User: The target is a PTS EIIA type-2 domain-containing protein.

Target sequence: MLVDYLNDQNIHICDSVADWQQAITLSGDPLLKQGIITQRYIDEIIAEHGRTGPYYVLAPGVAMPHSRPENGSVGVGLSLLVIKQGVDFGSTDNDPVKVIFFLAAKDADSHISLISSLAELLDEEENIDLLATGNRETILEVINRY

Starting minibinder: NRKVKLFLRSIYILAVSEVGNKEVLKRLVDKAIDGVDNGEDLEDVFNRLYEAFKKEIPDPEHNELFKKYTDAGIELAKR

Folding the sequences together gives this model.
Amino acid sequence: MLVDYLNDQNIHICDSVADWQQAITLSGDPLLKQGIITQRYIDEIIAEHGRTGPYYVLAPGVAMPHSRPENGSVGVGLSLLVIKQGVDFGSTDNDPVKVIFFLAAKDADSHISLISSLAELLDEEENIDLLATGNRETILEVINRY
Amino acid sequence: NRKVKLFLRSIYILAVSEVGNKEVLKRLVDKAIDGVDNGEDLEDVFNRLYEAFKKEIPDPEHNELFKKYTDAGIELAKR
Repeated sequence: MLVDYLNDQNIHICDSVADWQQAITLSGDPLLKQGIITQRYIDEIIAEHGRTGPYYVLAPGVAMPHSRPENGSVGVGLSLLVIKQGVDFGSTDNDPVKVIFFLAAKDADSHISLISSLAELLDEEENIDLLATGNRETILEVINRY
Repeated sequence: NRKVKLFLRSIYILAVSEVGNKEVLKRLVDKAIDGVDNGEDLEDVFNRLYEAFKKEIPDPEHNELFKKYTDAGIELAKR
């Protein structure tokens, strides 16, 4: 369930960011501060985006940044960053991105059920709008259904 | 089925990270997505995806991992 991983400490709402690199850094910061990931984990996501493009942008307005556990993840974690004005990641069909689910896993399969829950949440476009425009209470109510 | 296609894109990205073989995995996952778009039975889509993966990438540890991915997809499809 998403509520096992998302709470007041790793749900953040901001008006804008300078660029997609700041969006990645800000979305990863709660997990970094918790010690679930290292700075290298974040740096490798940014580096891979530079090499191959925004591979982790899943749908219009939604990204799920992640990397291999070997790049610096020792646990399963999830963080939500909402950027009200959105930011361009370079994904023509999906920009601007407003909803960022930053994902960490300790191994190759420890996060499969979490990804399934995210897919169910994102299946309803109304949920994406609620996350992108809602206040913290609204966001928590949406998350609690999954 | 939007959620299943989102899941298929997600497991493609994860599998490339763990297994490599980007071109093979892209072909297999794109074919699964086509099956979804064509209205095929979703359990059959995932089972066929797993069998194709096993044939193309015959490493037992990778097969075990990918089985977990496709089993989760079948469960998602029921919800």

The structures and effects discussed here are computational predictions of the binding interface, not measurements.

What happens with two binder substitutions together, F to W at position 7 and R to K at position 79?

Advisor: Predicted binding is weaker, so the starting design remains the baseline. Binder F7, in helix 1, rests against target I115 and S116, whereas W7 meets I112 and I115. K79 keeps the salt bridge to target E120 but loses arginine's packing, and binder Y69 loses its hydrogen bond to the target A108 backbone. Either substitution could be responsible.

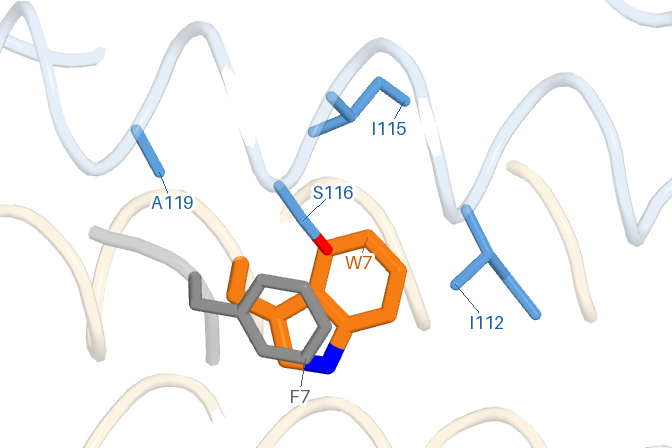
F to W at position 7, with the old side chain in gray, the new one in orange, and target I112, I115, S116 and A119 in blue. The close-ups each come from a single predicted structure, whose polar contacts are dashed; the text goes by what most predictions agree on, which may be fewer bonds.

User: What about E to K at position 18?

Advisor: Predicted binding is essentially unchanged, and E18 stays. Lysine replaces a close approach of like charges with a salt bridge to target E70, but gives up contact with target A108. The gain and loss may cancel.

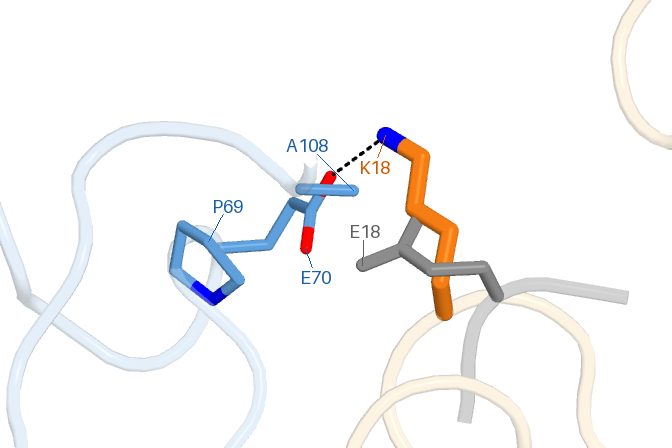
E to K at position 18, near target P69, E70 and A108.

User: And R to N at position 2?

Advisor: The complex is predicted to be about as stable, so the baseline holds. R2 hydrogen-bonds to the target L122 backbone, lies against D123 and forms a salt bridge with E125. Asparagine only grazes target L122 and D123, suggesting that arginine's interactions add little overall.

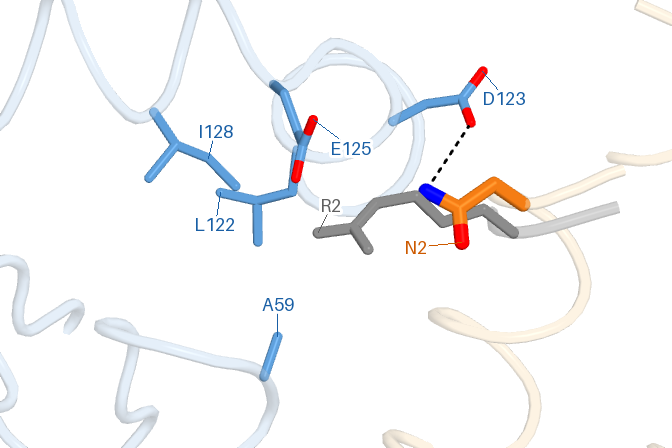
R to N at position 2, near target L122, D123 and E125.

User: What does F to S at position 7 do?

Advisor: It is predicted to destabilize the complex and is not kept. The small, polar serine has no lasting target contact where the ring covers I115 and S116. New contacts elsewhere, including binder I13 with target L58, apparently cannot replace that buried surface.

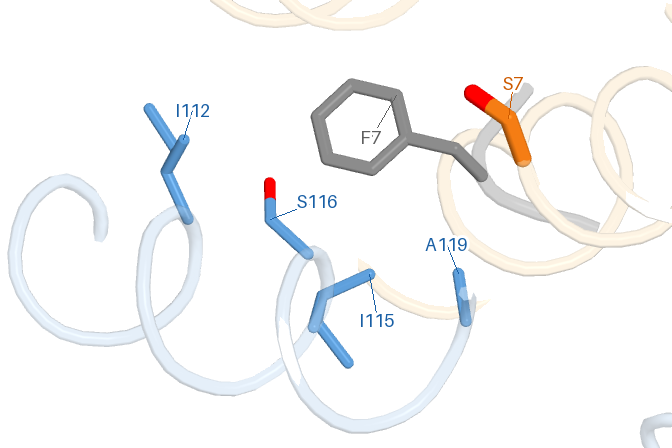
F to S at position 7, beside target I115 and S116.

User: How about S to Y at position 17 with R to N at position 79?

Advisor: This mutant has weaker predicted binding and is set aside. Y17 keeps serine's contacts with target R68 and adds E48, Y55 and S67, while N79 loses the salt bridge to target E120. Their separate effects are unclear, but added contacts do not guarantee a benefit.

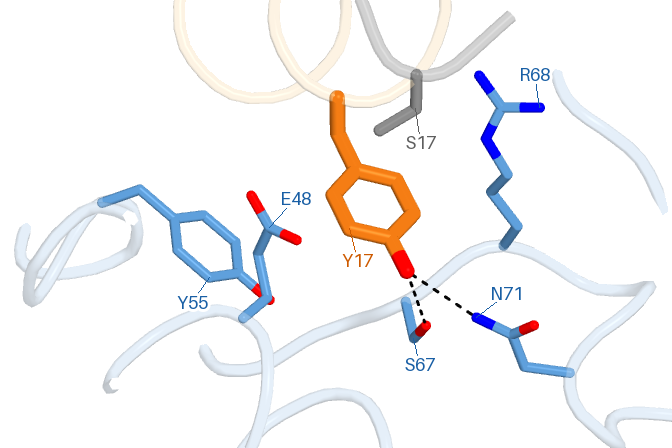
S to Y at position 17, among target E48, Y55, S67 and R68.

User: And L to A at position 14?

Advisor: Predicted binding hardly changes, so L14 remains. Alanine still meets target H111 but no longer reaches I115. Binder S10 picks up that contact, and binder L6 and R9 gain target A119 and L58, respectively, which may compensate.

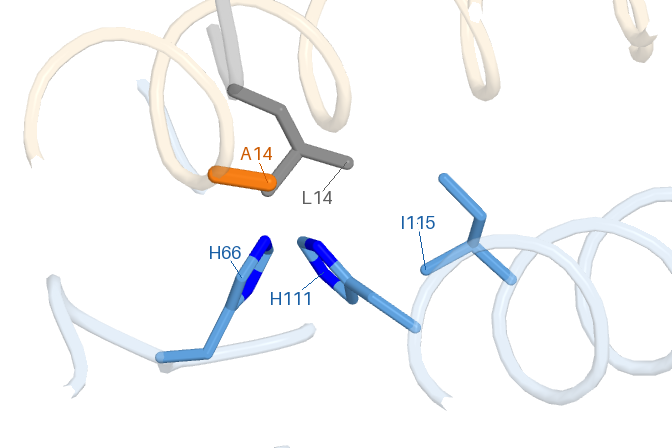
L to A at position 14, facing target H66, H111 and I115.

User: What comes of Y to W at position 69?

Advisor: It is predicted to stabilize the complex greatly, and this mutant becomes the baseline. From helix 4, both residues hydrogen-bond to the target A108 backbone and touch I112, though tryptophan drops the D109 contact. In binder helix 1, R9, I13 and V16 gain contacts with target L58, M64 and Y55, respectively. The benefit may therefore come from how the whole binder settles against the target.

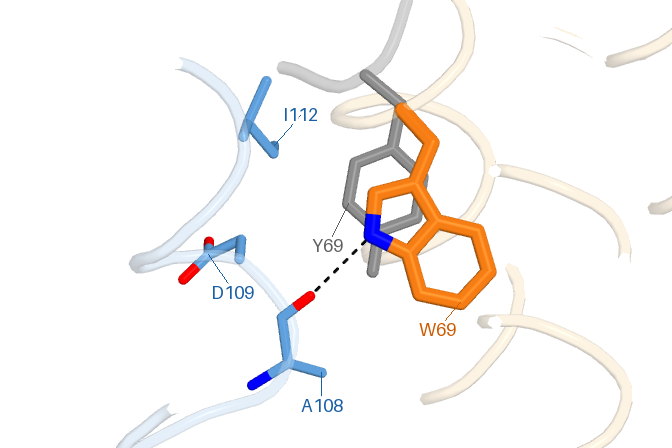
Y to W at position 69, beside target A108, D109 and I112.

User: On that baseline, what about K to L at position 68?

Advisor: Predicted binding is weaker, so K68 stays. Leucine still touches target D109 but cannot form lysine's salt bridge, and binder W69 loses its hydrogen bond to target A108. A nonpolar side chain probably suits this acidic neighbor less well.

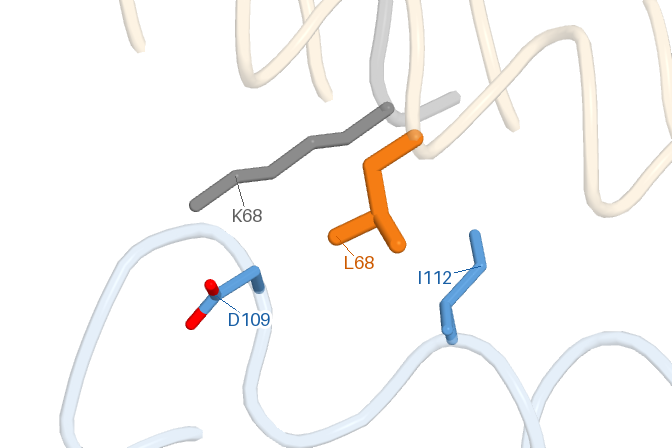
K to L at position 68, near target D109 and I112.

User: And K to Y at position 3?

Advisor: The substitution is predicted to destabilize the complex severely and is dropped. Tyrosine retains lysine's contacts with target D123 and adds A119, E120 and L122. Meanwhile, binder R2 and L76 lose their packing against target E125 and E120. The ring may displace its neighbors, though the contacts do not fully explain so large an effect.

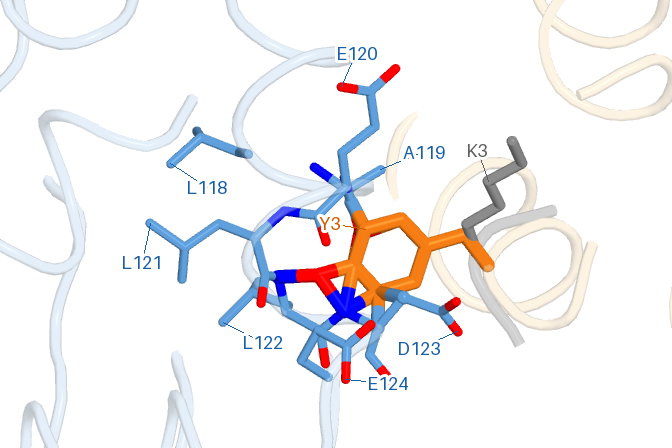
K to Y at position 3, near target A119, E120, L122 and D123.

User: What about S to L at position 10 with S to E at position 17?

Advisor: Predicted binding is much weaker, and neither is kept. L10 presses against target L58, M64 and I115, which serine only brushes, while E17 hydrogen-bonds to target H66 and the R68 backbone. However, binder I13 loses target Y56 and M64, and binder R9 loses target L58. One or both larger side chains may disturb the fit of helix 1.

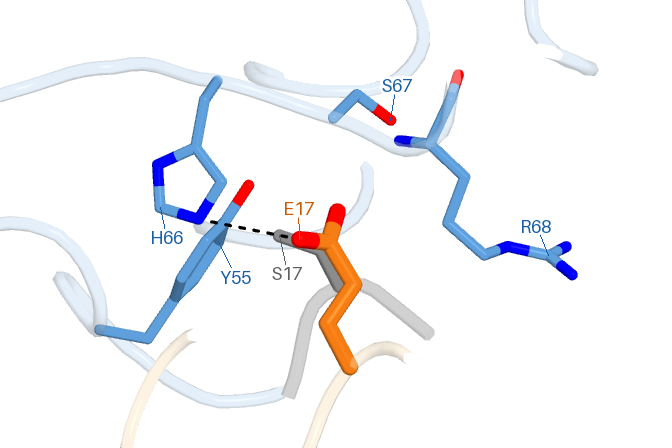
S to E at position 17, beside target Y55, H66, S67 and R68.

User: How does F to V at position 7 fare?

Advisor: It is predicted to destabilize the complex sharply, so F7 stays. Valine loses target I115 and S116 and only skims A119. Hydrophobicity alone seems insufficient without phenylalanine's reach and shape.

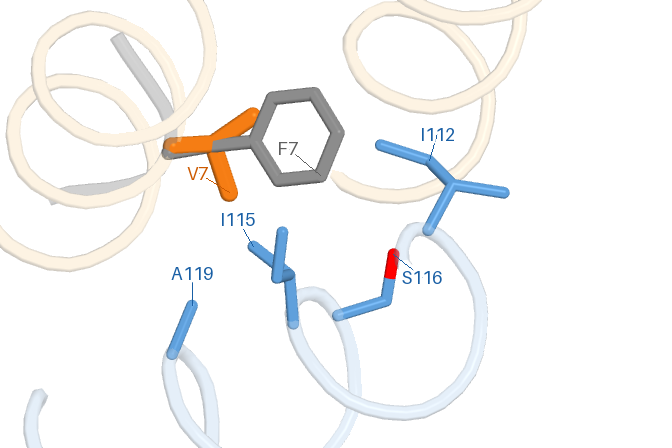
F to V at position 7, facing target I115, S116 and A119.

User: And S to Q at position 17?

Advisor: Predicted binding weakens, leaving the baseline in place. Serine hydrogen-bonds to the target H66 backbone and nestles against S67, whereas Q17 engages R68 instead. Binder F7 also loses target I115, and binder I13 loses target Y56. A small side chain probably lets the helix fit this target loop more closely.

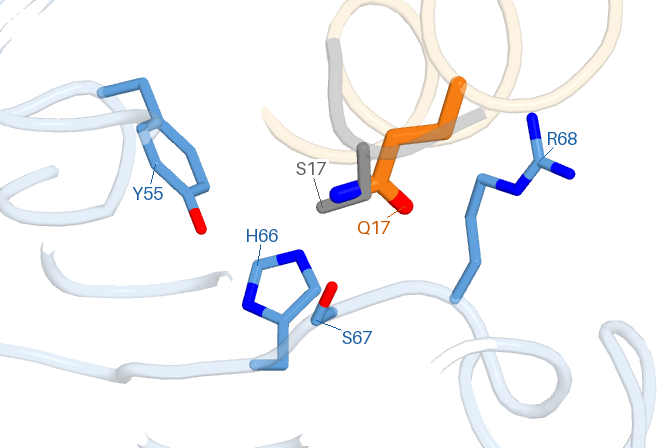
S to Q at position 17, near target H66, S67 and R68.

User: What does L to F at position 76 do?

Advisor: Predicted binding is stronger, and F76 joins W69 in the baseline. Leucine, in helix 4, touches only target E120, while phenylalanine spans S116, A119 and E120. The broad ring probably helps by covering more of that target helix. Binder R9 also gains a hydrogen bond to the target V57 backbone.

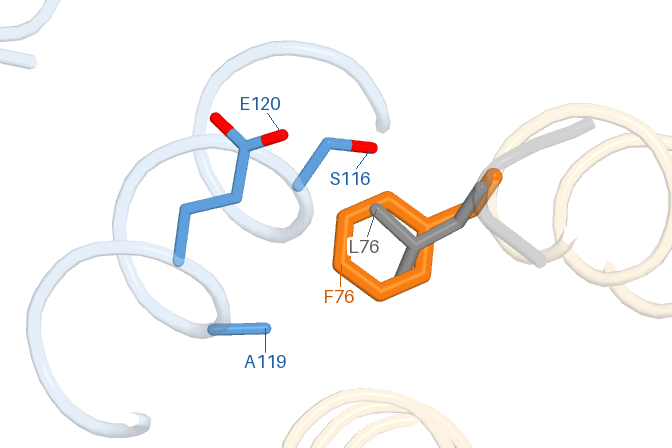
L to F at position 76, beside target S116, A119 and E120.

User: How about I to A at position 13?

Advisor: This is predicted to destabilize the complex, so I13 remains. Isoleucine fits a hydrophobic patch of target Y55, Y56, L58 and M64. Alanine keeps only Y55, and a new hydrogen bond from its backbone to target H66 apparently cannot offset the lost packing.

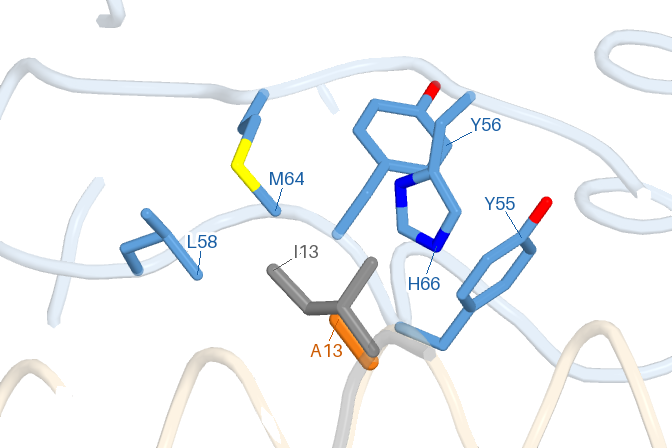
I to A at position 13, among target Y55, Y56, L58, M64 and H66.

User: And K to Y at position 22?

Advisor: Predicted binding is about the same, and the baseline stands. Both residues contact target T52 from helix 2, but only lysine hydrogen-bonds to its backbone. That bond appears dispensable.

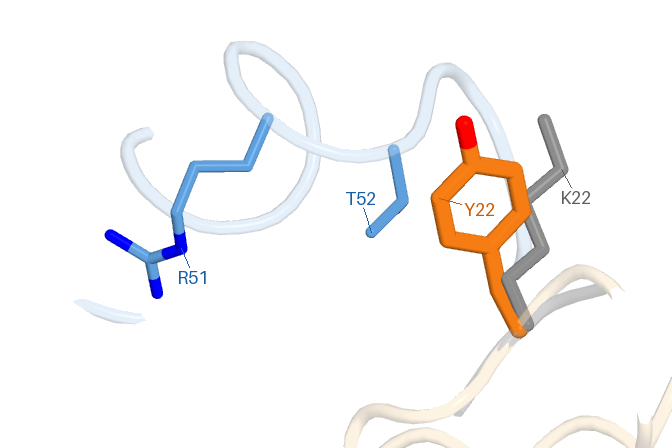
K to Y at position 22, near target R51 and T52.

User: What about K to N at position 22 with R to K at position 79?

Advisor: The pair leaves predicted stability largely unchanged and is not carried forward. Neither new residue holds a steady target contact, so their links to T52 and E120 disappear. Those links may matter little, or binder N21 may compensate through new contacts with target E48 and T52.

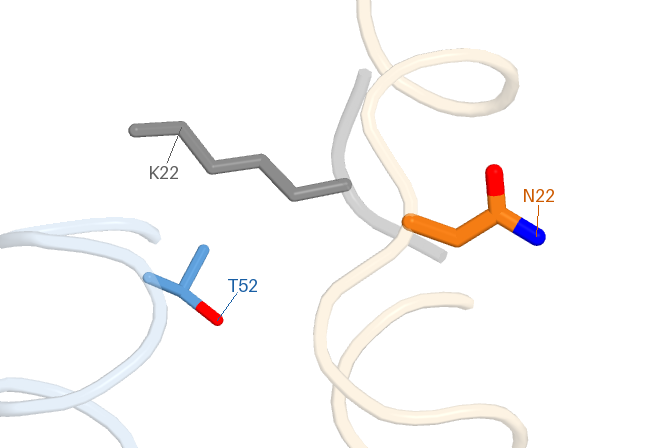
K to N at position 22, beside target T52.

User: What happens with F to I at position 7 and L to F at position 14?

Advisor: Predicted binding is far weaker, so both are dropped. I7 keeps target I115 but trades S116 for A119. F14 adds target M64 and L103 to leucine's H66, H111 and I115. Elsewhere, binder R9 and W69 lose hydrogen bonds to the target backbone. Losing F7 is a plausible cause given the other mutants there, but F14 may contribute.

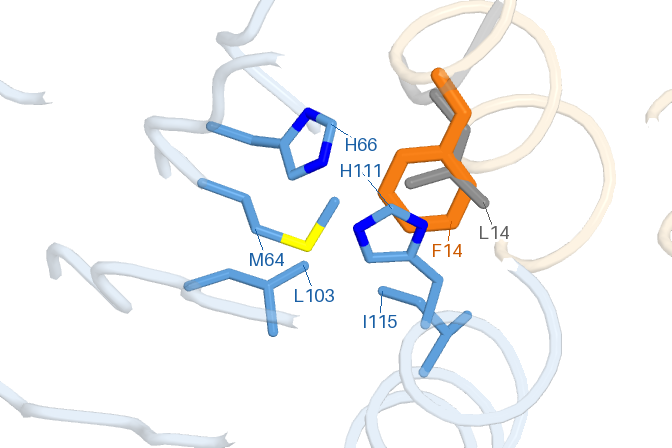
L to F at position 14, among target M64, H66, L103, H111 and I115.

User: And L to H at position 14 with E to D at position 18?

Advisor: Together they are predicted to destabilize the complex greatly, and the baseline holds. Binder H14 hydrogen-bonds to target H66 and H111 but loses I115. D18 avoids the like charge of target E70 and only grazes R68. Burying a polar ring may cost more than its hydrogen bonds return, though neither substitution is isolated here.

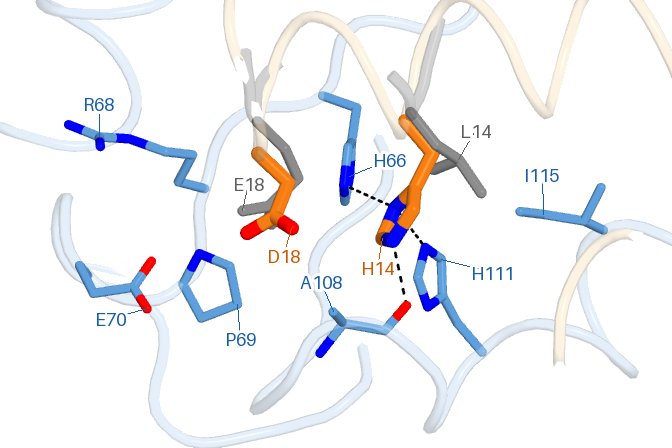
L to H at position 14 and E to D at position 18, near target H66, R68, E70, H111 and I115.

User: How about W to Y at position 69 with A to G at position 72?

Advisor: The pair is predicted to stabilize the complex and enters the baseline. Y69 lies against target A108, H111 and I112, hydrogen-bonding to H111 where tryptophan bonds to the A108 backbone. G72 gives up most of alanine's contact with target I112. Since tryptophan is strongly favored while A72 is present, glycine may make room for tyrosine to sit differently, but no mutant tests G72 alone.

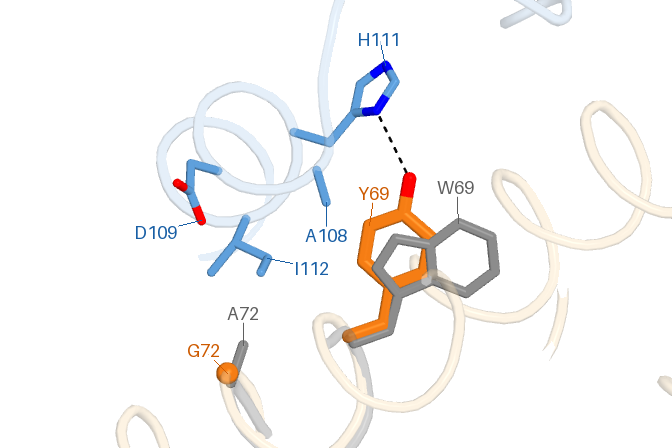
W to Y at position 69 and A to G at position 72, beside target A108, D109, H111 and I112.

User: Which design is best overall?

Advisor: The current baseline, whose predicted binding is much stronger than that of the starting design. It carries A to G at position 72 and L to F at position 76, with position 69 back at tyrosine.

Its sequence is: NRKVKLFLRSIYILAVSEVGNKEVLKRLVDKAIDGVDNGEDLEDVFNRLYEAFKKEIPDPEHNELFKKYTDGGIEFAKR

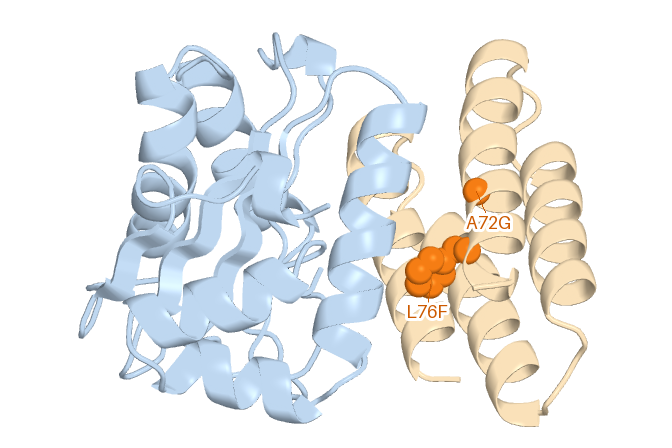
The whole final complex, with the target in pale blue, the binder in pale orange, and the substitutions at positions 72 and 76 as orange spheres.

User: What does this target want from a binder?

Advisor: The predictions favor closely fitted hydrophobic side chains on helix 1: F7 against target I115 and S116, and I13 on target Y55, Y56, L58 and M64. Binder position 14 accepts leucine or alanine, while a small serine suits position 17 beside the target H66 loop.

On helix 4, they favor F76 across target S116, A119 and E120, and an aromatic residue at position 69 against target I112, either tryptophan with A72 or, better, tyrosine with G72. Lysine is preferred over leucine at binder position 68, although its salt bridge to target D109 is absent from the final model. Binder positions 2, 18 and 22 appear more tolerant.

The predictions argue against replacing binder F7, shrinking I13, enlarging S17 or putting tyrosine at position 3. Leucine at position 10 and rings at position 14 are also suspect, though seen only in double mutants. Extra contacts appear to help only when they preserve the fit of the surrounding interface.